A glutamate, lying on a strand among small and hydrophobic neighbours, marks the site on this target, a YbgC/FadM family acyl-CoA thioesterase from the Terrabacteria group. The binder is an antibody Fv. Its structures and binding outcomes are all predictions, with no measurements behind them.

Target: MYTYTHHRKVAYHETDKMGITHHANYVKFLEEARVGYLESIGLPFQLFESRGVTSPVVGIQIEYHHPSTFGDELLIAVVVTKYTGVRYEVAYEITQASDGAQVAVASSKHCFLAESKVVSLKKACPDLHETFSRRIAEA

Starting design: VH: QVQLVESGGGVVQPGRSLRLSCAASGFTFSLYRMHWIRQSPGKGLEWVAIILWTPDIKYYADSVKGRFTISRDNSKNTLYLQMNSLRAEDTAVYYCAKGMWNSLFGGYYMDVWGQGTTVTVSS VL: DIQMTQSPSTLSTSVGDRVTITCRASQSVYDDVAWYQQKPGKAPKLLIYKNKNLESGVPSRFSGSGSGTEFTLTISSLQPDDFATYYCQQNYKRPTFGQGTKLEIK

A model of the two together, with the target as the first chain:
């Protein structure tokens, strides 16, 4: 399975009154990491959009274990765990770069839309489907 | 069935190097964290290193940091430990272990262990 | 690193006894503790993860309890197969193990 690591530092404005990263901002960090993953396999969002295809989030699950704060470097490991051509699922692990403490674990579910209808990527964009299928399975 | 098989142990003089290997089978190796743990004669267990499923993320025990390098080849289902500048206190049975993948609990639980390979560092 | 201290180091006991092994952490590890069993010449075997969860195939006579800095492994009625060495491991940060507790036949 192809895996991708996203690197980012916690910004000052991403922390709450207590000085800890606000839990809602982790959802944004997952999006950053997923965008990076797709770019790394040659399928940036702009390419899907140029074909009239979007891929909305259908669901997210996050479990928080350790806090992070301003200036912490976070490592976000990303893998696509399921792909049917109609839907795909992504798993994430967020760790502190400094000591490996597990900050959060998460998953997200996605579908493909064209003209506001759920589509099969195999039917709508066969070349993108082939690339997606092949690249996510790479070791 | 999950199997882990360590190799590369032996007897070496202080200051020398060894490379340990761990061949993995029966699971999707690329999705799991992997560990090295050692057990000294007459002592308990000591965690040595972890490598995450992304091979660039690695952590070490302070006792080996700077001397040992953990690595993995996901295409060959193989885990490695390069041990440089070996000392008498590195004498141990070295185990590789598979991390448990459970998104509900998180953490670094070691659910399957190999049988170990013996490293002896003596003059 | 977080220190894990087990007690006792050795326990002489008989089949059928209730056995209790204690593990103390140098700082709170919440419930992030595992317990392992090791028999001579063999690799450790995971018994309990996240303090209270039995690994698949582990008999129900094994249980974990405690939180924060003090944790207990209990064997409710010792069987002959249970004579072994037991280790606790904290999993809150980089893993560290206790020194071990050897269960011996009395």
């Amino acid at each position: 399975m192809y895996t991708y690591t996203h690197h980012r530092k916690v910004a000052y404005h991403e922390t709450d009154k207590m000085g800890i990263t606000h839990h809602a901002n982790y959802v944004k960090f997952l999006e950053e990491a997923r965008v990076g993953y797709l770019e790394s396999i040659g399928l940036p969002f702009q390419l899907f959009e140029s074909r009239g295809v979007t891929s909305p989030v259908v669901g997210i699950q996050i479990e928080y274990h350790h806090p992070s704060t301003f200036g912490d470097e976070l490592l976000i490991a990303v893998v696509v765990t399921k792909y049917t051509g109609v839907r795909y699922e992504v798993a994430y692990e967020i760790t502190q770069a400094s000591d490996g403490a597990q900050v959060a674990v998460a998953s997200s579910k996605h579908c493909f839309l064209a003209e506001s209808k759920v589509v099969s990527l195999k039917k709508a964009c066969p070349d993108l489907h082939e690339t997606f299928s092949r690249r996510i399975a790479e070791a | 069935q999950v199997q882990l098989v360590e190799s590369g142990g032996g007897v070496v003089q202080p200051g020398r190097s060894l490379r340990l290997s761990c061949a993995a089978s029966g699971f999707t190796f690329s999705l799991y964290r992997m560990h090295w743990i050692r057990q000294s004669p007459g002592k308990g267990l000591e965690w040595v290193a972890i490598i995450l499923w992304t091979p660039d993320i690695k952590y070490y025990a302070d006792s080996v940091k700077g001397r040992f390098t953990i690595s993995r080849d996901n295409s060959k289902n193989t885990l490695y430990l390069q041990m440089n500048s070996l000392r008498a206190e590195d004498t141990a049975v070295y185990y590789c272990a598979k991390g448990m993948w459970n998104s509900l609990f998180g953490g670094y639980y070691m659910d399957v262990w190999g049988q170990g390979t013996t490293v002896t560092v003596s003059s | 690193d977080i220190q894990m201290t087990q007690s006792p180091s050795t326990l002489s006991t008989s089949v059928g006894d209730r056995v209790t092994i204690t593990c103390r952490a140098s700082q709170s590890v919440y419930d992030d503790v595992a317990w392992y069993q090791q028999k001579p010449g063999k690799a450790p075997k995971l018994l309990i993860y996240k303090n209270k969860n039995l690994e698949s195939g582990v008999p129900s006579r094994f249980s974990g309890s405690g939180s924060g800095t003090e944790f207990t492994l209990t064997i409710s009625s010792l069987q002959p197969d249970d004579f072994a060495t037991y280790y606790c491991q904290q999993n809150y940060k980089r893993p560290t193990f206790g020194q071990g507790t050897k269960l011996e036949i009395k």

Numbering runs sequentially along each chain. Binder residues are marked VH or VL, and the rest belong to the target. The glutamate is Glu93, and at the outset CDR-H1 and CDR-H2 lie over its strands while CDR-H3 and CDR-L3 reach nearby loops. Each variant is made from, and compared with, the best so far, called the working design.

VH leucine 31 to proline: good idea or bad idea for binding? Bad idea; predicted binding drops. This CDR-H1 leucine rests against the target's Val79, whereas the proline variant cannot be placed reliably. Proline may distort the loop, but that is conjecture, and leucine stays.

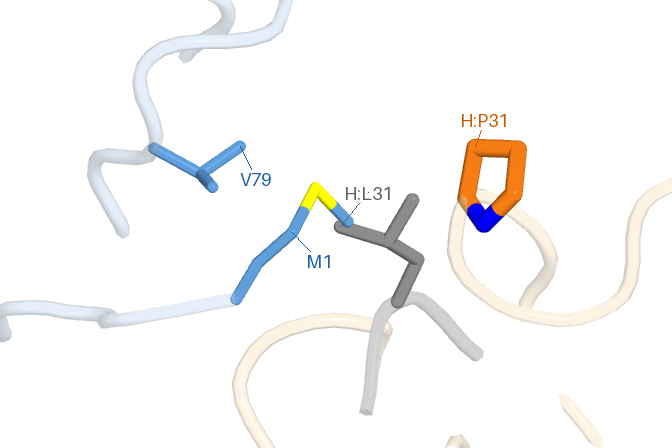
VH leucine 31 to proline near the target's Met1 and Val79, with the old side chain gray, the new one orange and target residues blue. The close-ups each come from a single predicted structure, whose polar contacts are dashed; the text counts only contacts that most of the models share.

Does the VH threonine 54 to alanine variant outperform the working design? Yes, it is predicted to, and alanine is carried forward. In CDR-H2, threonine presses on the target's Thr3 and Ala77, while alanine only grazes these and Thr5. A smaller side chain may let the loop settle more comfortably.

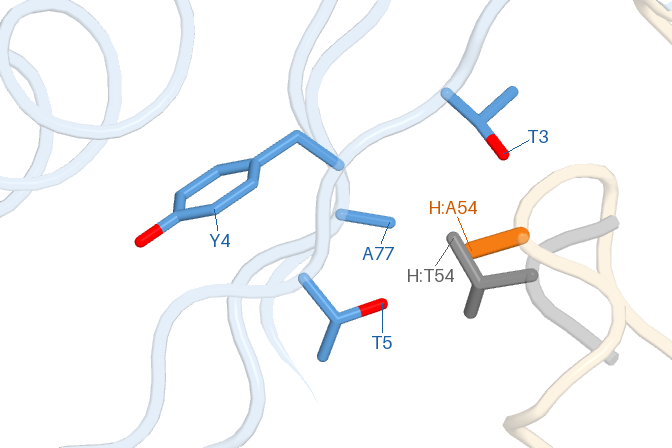
VH threonine 54 to alanine beside the target's Thr3, Thr5 and Ala77.

With VH phenylalanine 105 to leucine, does the binder become less sticky? No, it is modelled as about equally sticky. Either side chain at this CDR-H3 position just brushes the target's His65, so little seems to depend on the ring. Phenylalanine remains.

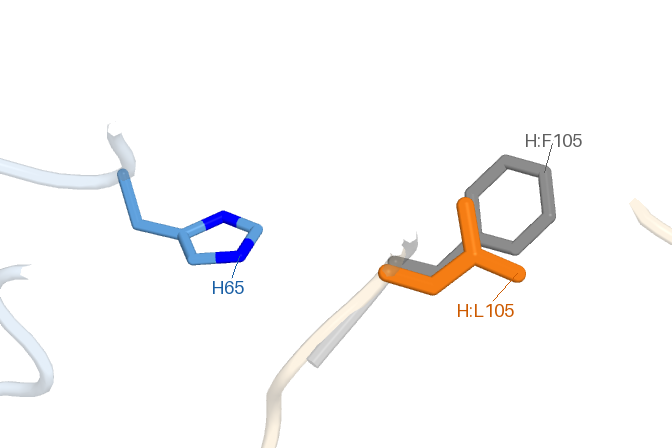
VH phenylalanine 105 to leucine near the target's His65.

What would you anticipate from VH arginine 33 to lysine? A large predicted improvement, and lysine joins the working design. Both CDR-H1 residues form a salt bridge with the target's Glu93, though only arginine also packs against it. VH Ile57, VH Tyr59 and VH Tyr108 gain packing on the target's Ala97, Ala77 and Gln102 between them, while VH Trp53 loses touch with its Tyr92. The slimmer lysine may supply the charge while letting neighbouring loops seat better.

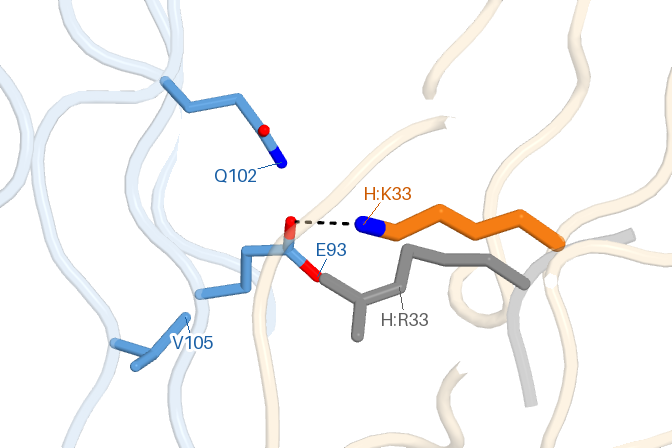
VH arginine 33 to lysine with the target's Glu93, Gln102 and Val105.

Is VH alanine 54 to glutamine a good idea or a bad one? A very bad one; computed binding falls sharply, so alanine stays. Alanine by now rests on the target's Ala77. Glutamine also covers Thr3, Tyr4 and Thr5 and hydrogen-bonds to Thr5, but VH Asp56 loses its own bond there and VH Tyr59 leaves Ala97. As with threonine, extra bulk seems to crowd this spot.

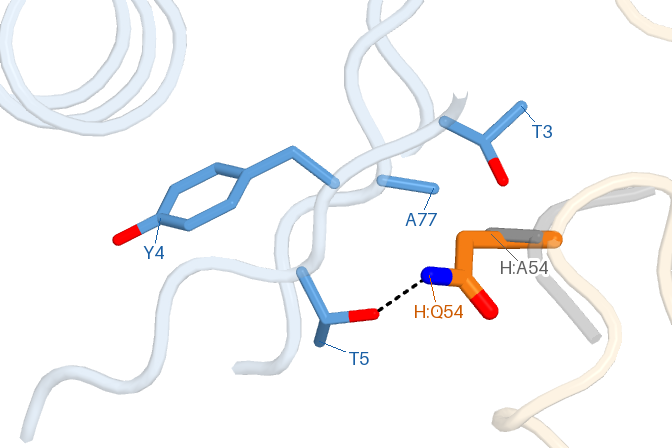
VH alanine 54 to glutamine against the target's Thr3, Tyr4, Thr5 and Ala77.

Does VH tyrosine 59 to phenylalanine beat the working design? Yes, in the prediction, and it is adopted. This CDR-H2 tyrosine hydrogen-bonds to the target's Thr95 and the Gln96 backbone, and lies against Ala97, Asp99 and Gly100. Phenylalanine gives up the bonds but keeps the packing and extends it to Thr95, while VH Ile57 leaves Ala77. Perhaps the hydroxyl's bonds do not repay the cost of stripping away its water.

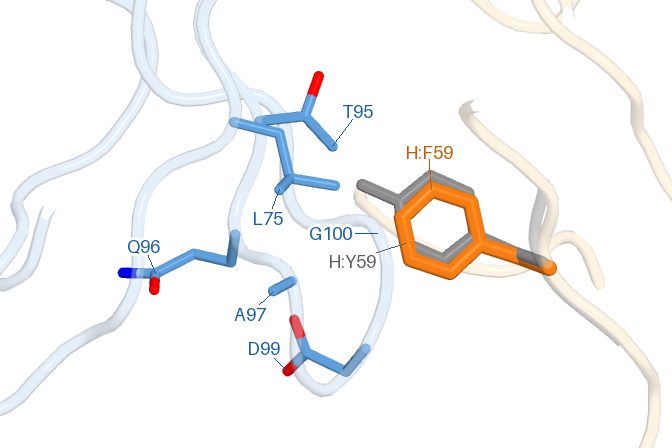
VH tyrosine 59 to phenylalanine beside the target's Thr95, Gln96, Ala97, Asp99 and Gly100.

Does VH tryptophan 53 to phenylalanine make the binder less sticky? Yes, predicted binding weakens, and tryptophan is retained. Both CDR-H2 rings cover the target's Thr3, Ala77, Val78 and Val79, but only tryptophan packs on Glu93 and hydrogen-bonds to it. VH Leu31 gains contact with Val79, while contacts with His66, Ala97 and Asp99 are lost elsewhere. The indole probably suits this patch by offering a broad face and an NH donor together.

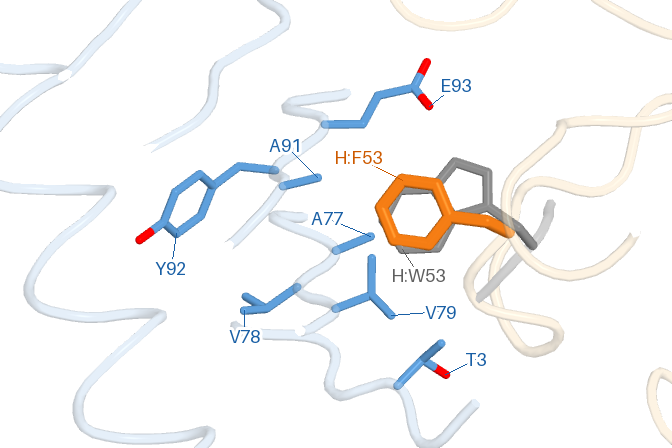
VH tryptophan 53 to phenylalanine over the target's Thr3, Ala77, Val78, Val79 and Glu93.

If you tried VH isoleucine 57 to tyrosine, what would you expect? A steep predicted decline. Isoleucine, in CDR-H2, nestles against the target's Thr5 and Leu75, and with tyrosine no trustworthy pose emerges. The ring may simply be too large. Isoleucine stays.

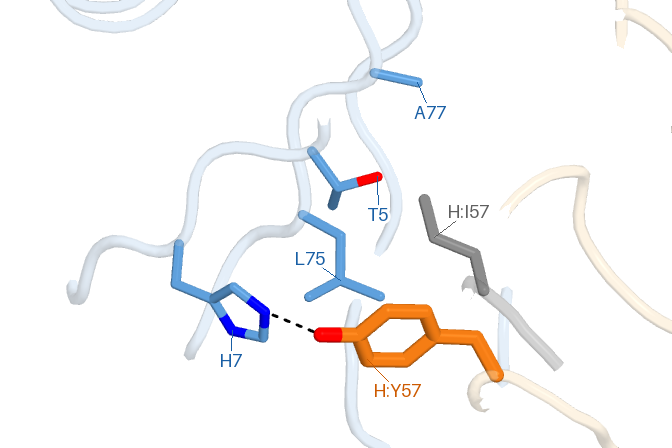
VH isoleucine 57 to tyrosine near the target's Thr5, His7, Leu75 and Ala77.

VL asparagine 91 to phenylalanine: good idea or bad? Neither, really; modelled binding holds steady, and the substitution is left behind. The CDR-L3 asparagine skims the target's Gln102, and phenylalanine finds no lasting partner. VH Trp101 picks up Ala91 as VH Phe59 lets go of Ala97, possibly an even trade.

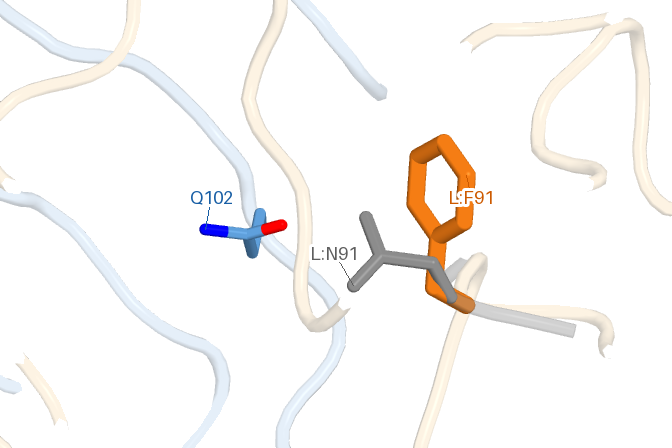
VL asparagine 91 to phenylalanine near the target's Gln102.

Does VH aspartate 56 to glutamate outperform the working design? No, they are predicted to perform alike, so aspartate remains. This CDR-H2 residue hydrogen-bonds to the target's Thr5 either way. Glutamate adds packing and a bond to the Thr5 backbone, but its greater flexibility may cancel the benefit.

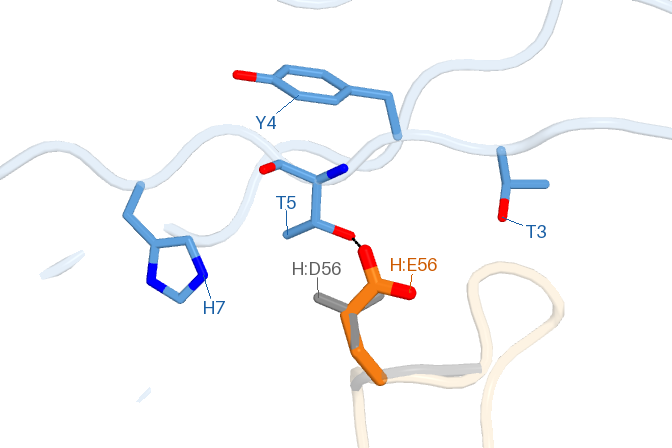
VH aspartate 56 to glutamate beside the target's Thr3, Tyr4, Thr5 and His7.

With VH serine 103 to lysine and VL asparagine 91 to serine together, is the binder less sticky? No, it is predicted to be stickier, and both are kept. In CDR-H3, serine grazes the target's Val79, Thr81 and Ala91, whereas lysine grazes Glu63, His65 and Val105. The new VL serine loses the faint touch on Gln102. The VH Gly106 backbone gains a hydrogen bond to His65, and VH Tyr108 stops packing on Gln102. A rearranged CDR-H3 may be responsible, but neither substitution can be credited alone.

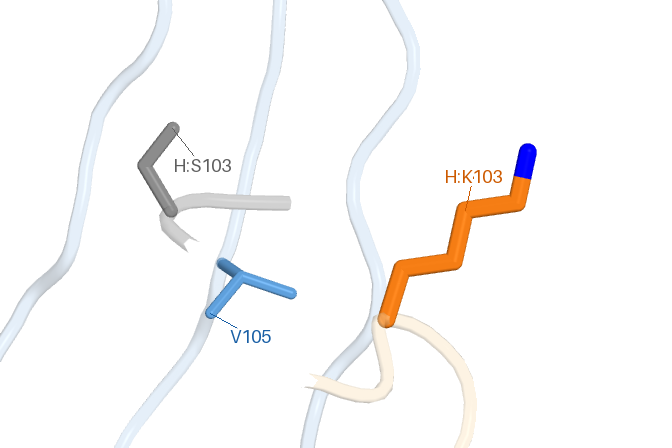
VH serine 103 to lysine near the target's Val105, with the old binder laid onto the new pose.

What outcome would you anticipate for VL tyrosine 92 to glutamate? A decline in computed binding, so tyrosine stays. Its ring, in CDR-L3, lies against the target's His66 and Ala101. Glutamate touches and hydrogen-bonds to His66 but gives up Ala101, and both VL Tyr30 and VL Asp32 lose their hold on His66. A new backbone bond from VH Gly107 to Gln102 apparently cannot make up for the disturbed cluster.

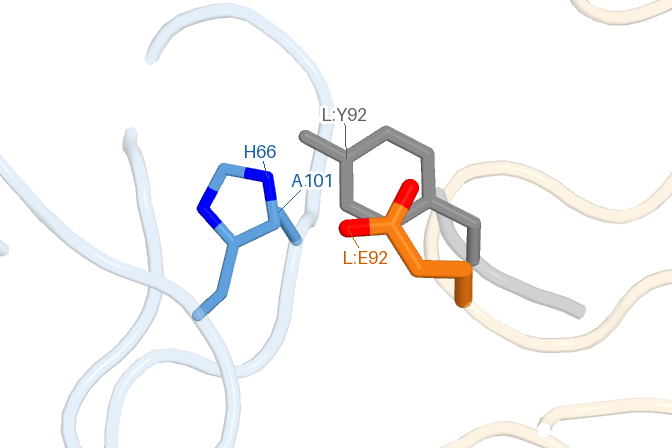
VL tyrosine 92 to glutamate with the target's His66 and Ala101.

VH aspartate 56 to tyrosine plus VL tyrosine 92 to histidine: good idea or bad? Bad; predicted binding drops a long way, and neither is kept. The VH tyrosine loses the bond to the target's Thr5 and makes no stable contact, while the VL histidine keeps His66 but not Ala101. VH Trp53 leaves Val78 and VL Arg94 loses its backbone bond with Asp99, though VH Gly107 bonds to Gln102. The blame cannot be divided between the two.

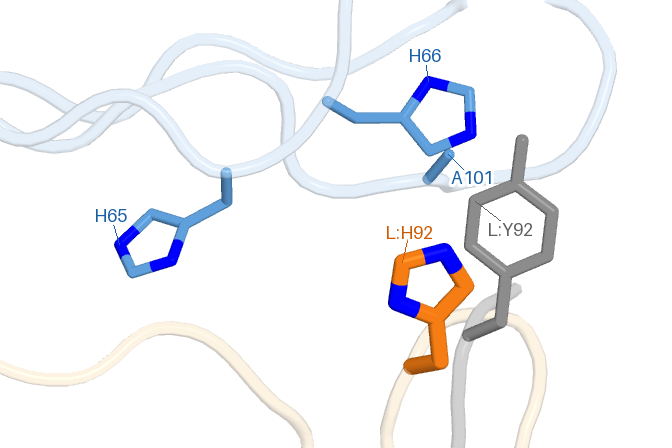
VL tyrosine 92 to histidine near the target's His65, His66 and Ala101.

Does VH phenylalanine 59 to tyrosine outperform the working design? No, it is predicted to underperform, and phenylalanine stays. The hydrogen bonds to the target's Thr95 and Gln96 backbone return in place of packing on Thr95, and VH Ile57 regains Ala77. The comparison again suggests that a plain ring suits this spot better.

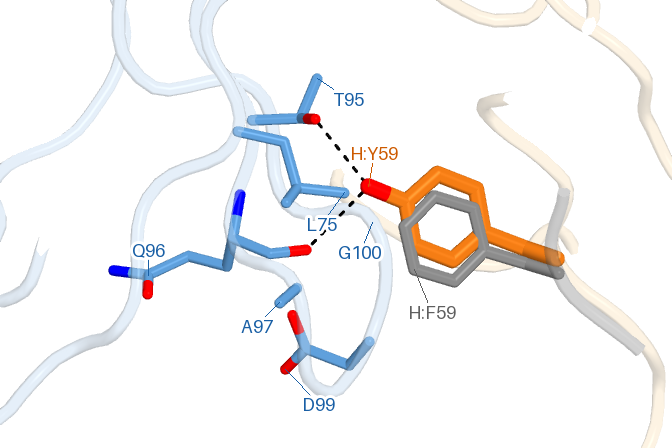
VH phenylalanine 59 to tyrosine beside the target's Thr95, Gln96, Ala97, Asp99 and Gly100.

Would VH tyrosine 108 to arginine leave the binder less sticky? Yes, according to the prediction, so tyrosine is retained. Both CDR-H3 residues hydrogen-bond to the backbone of the target's Gly100, but arginine trades packing on that glycine for a salt bridge with Glu93. Since VH Lys33 already pairs with Glu93, a second positive charge may be worth less than the ring.

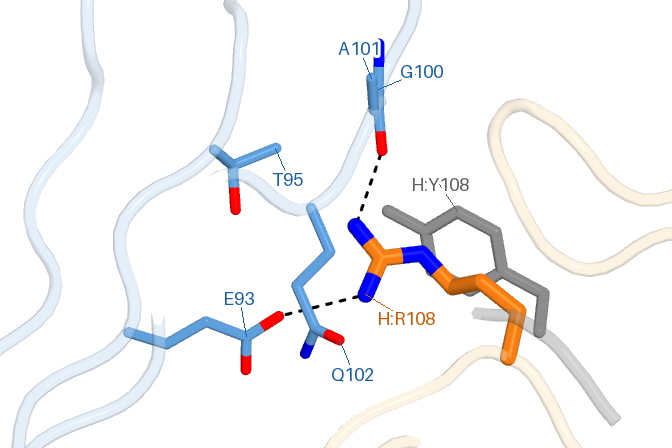
VH tyrosine 108 to arginine with the target's Glu93, Gly100 and Gln102.

If you tried VH phenylalanine 59 to histidine, what would follow? A predicted decline, and phenylalanine again remains. Histidine keeps the target's Asp99 and Gly100 but no longer packs on Thr95 or Ala97. VH Gly107, VH Tyr108 and VL Tyr92 gain contacts with Gln102, while VH Gly106 loses its bond to His65. As with tyrosine, a more polar ring seems a poorer match.

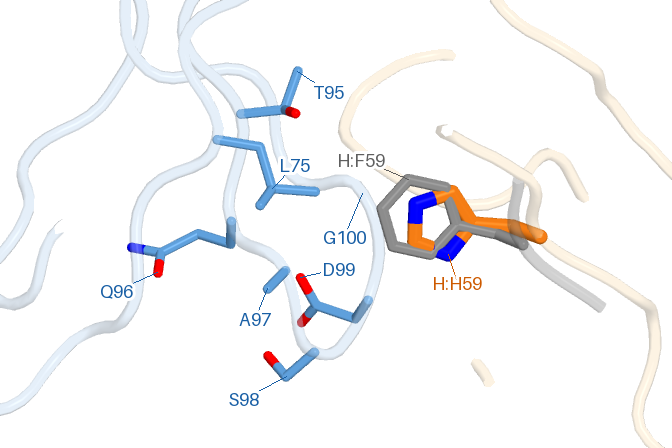
VH phenylalanine 59 to histidine beside the target's Thr95, Ala97, Asp99 and Gly100.

VH tryptophan 53 to phenylalanine with VH lysine 103 to asparagine: good idea or bad? Bad; modelled binding drops, and both are set aside. Phenylalanine still touches the target's Glu93 but loses the hydrogen bond and the contact with Val78. Asparagine skims Glu63 and Val105, missing His65, and VH Gly107 gains a backbone bond to Gln102. The result agrees with the earlier loss of tryptophan alone, leaving the asparagine's effect unknown.

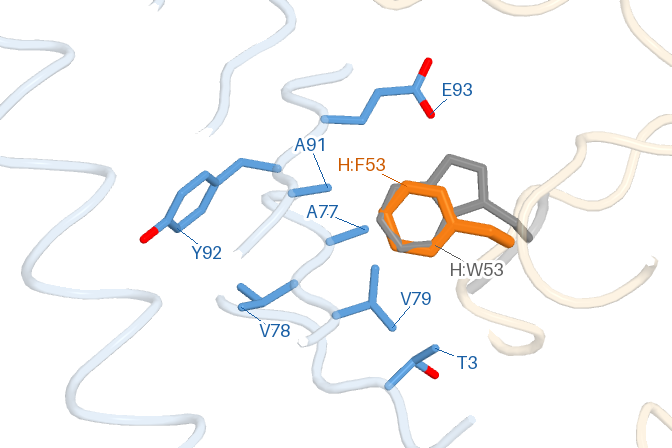
VH tryptophan 53 to phenylalanine over the target's Thr3, Ala77, Val78, Val79 and Glu93.

Which design comes out best overall? The one carrying VH Lys33, VH Ala54, VH Phe59, VH Lys103 and VL Ser91. It is predicted to bind far better than the start, with a confidently modelled interface.

Final design: VH: QVQLVESGGGVVQPGRSLRLSCAASGFTFSLYKMHWIRQSPGKGLEWVAIILWAPDIKFYADSVKGRFTISRDNSKNTLYLQMNSLRAEDTAVYYCAKGMWNKLFGGYYMDVWGQGTTVTVSS VL: DIQMTQSPSTLSTSVGDRVTITCRASQSVYDDVAWYQQKPGKAPKLLIYKNKNLESGVPSRFSGSGSGTEFTLTISSLQPDDFATYYCQQSYKRPTFGQGTKLEIK

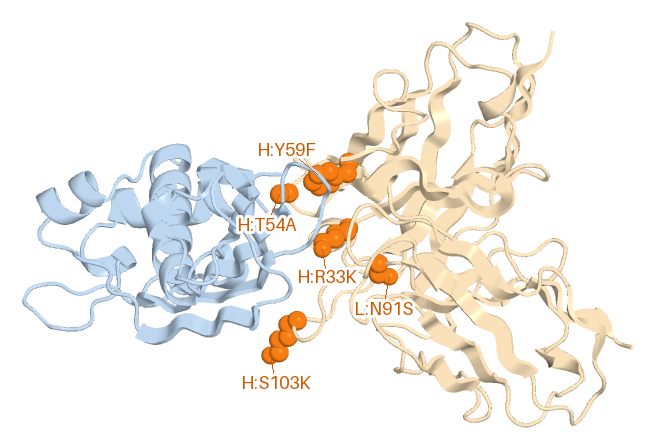
The final complex, with the target pale blue, the binder pale orange and side chains that differ from the start as orange spheres.

So what does this target want from a binder? At its Glu93, the predictions favor a salt bridge from VH Lys33 and a hydrogen bond from VH Trp53, whose ring also covers the strand from Ala77 to Val79. Beside these they favor a small side chain at VH 54, an acidic one at VH 56 for Thr5, and an aliphatic one at VH 57 against Leu75. The stretch from Thr95 to Gly100 suits a nonpolar ring at VH 59 and tyrosine at VH 108. VL Tyr92 meets the target's His66 alongside VL Tyr30 and VL Asp32, while VL Lys93 and VL Arg94, neither of them varied, hold Asp99.

The predictions argue against proline at VH 31, bulk at VH 54 or VH 57, a smaller ring at VH 53, a polar ring at VH 59, and charged replacements for VH Tyr108 or VL Tyr92. Extra hydrogen bonds and salt bridges do not seem to help here when they disturb contacts already in place.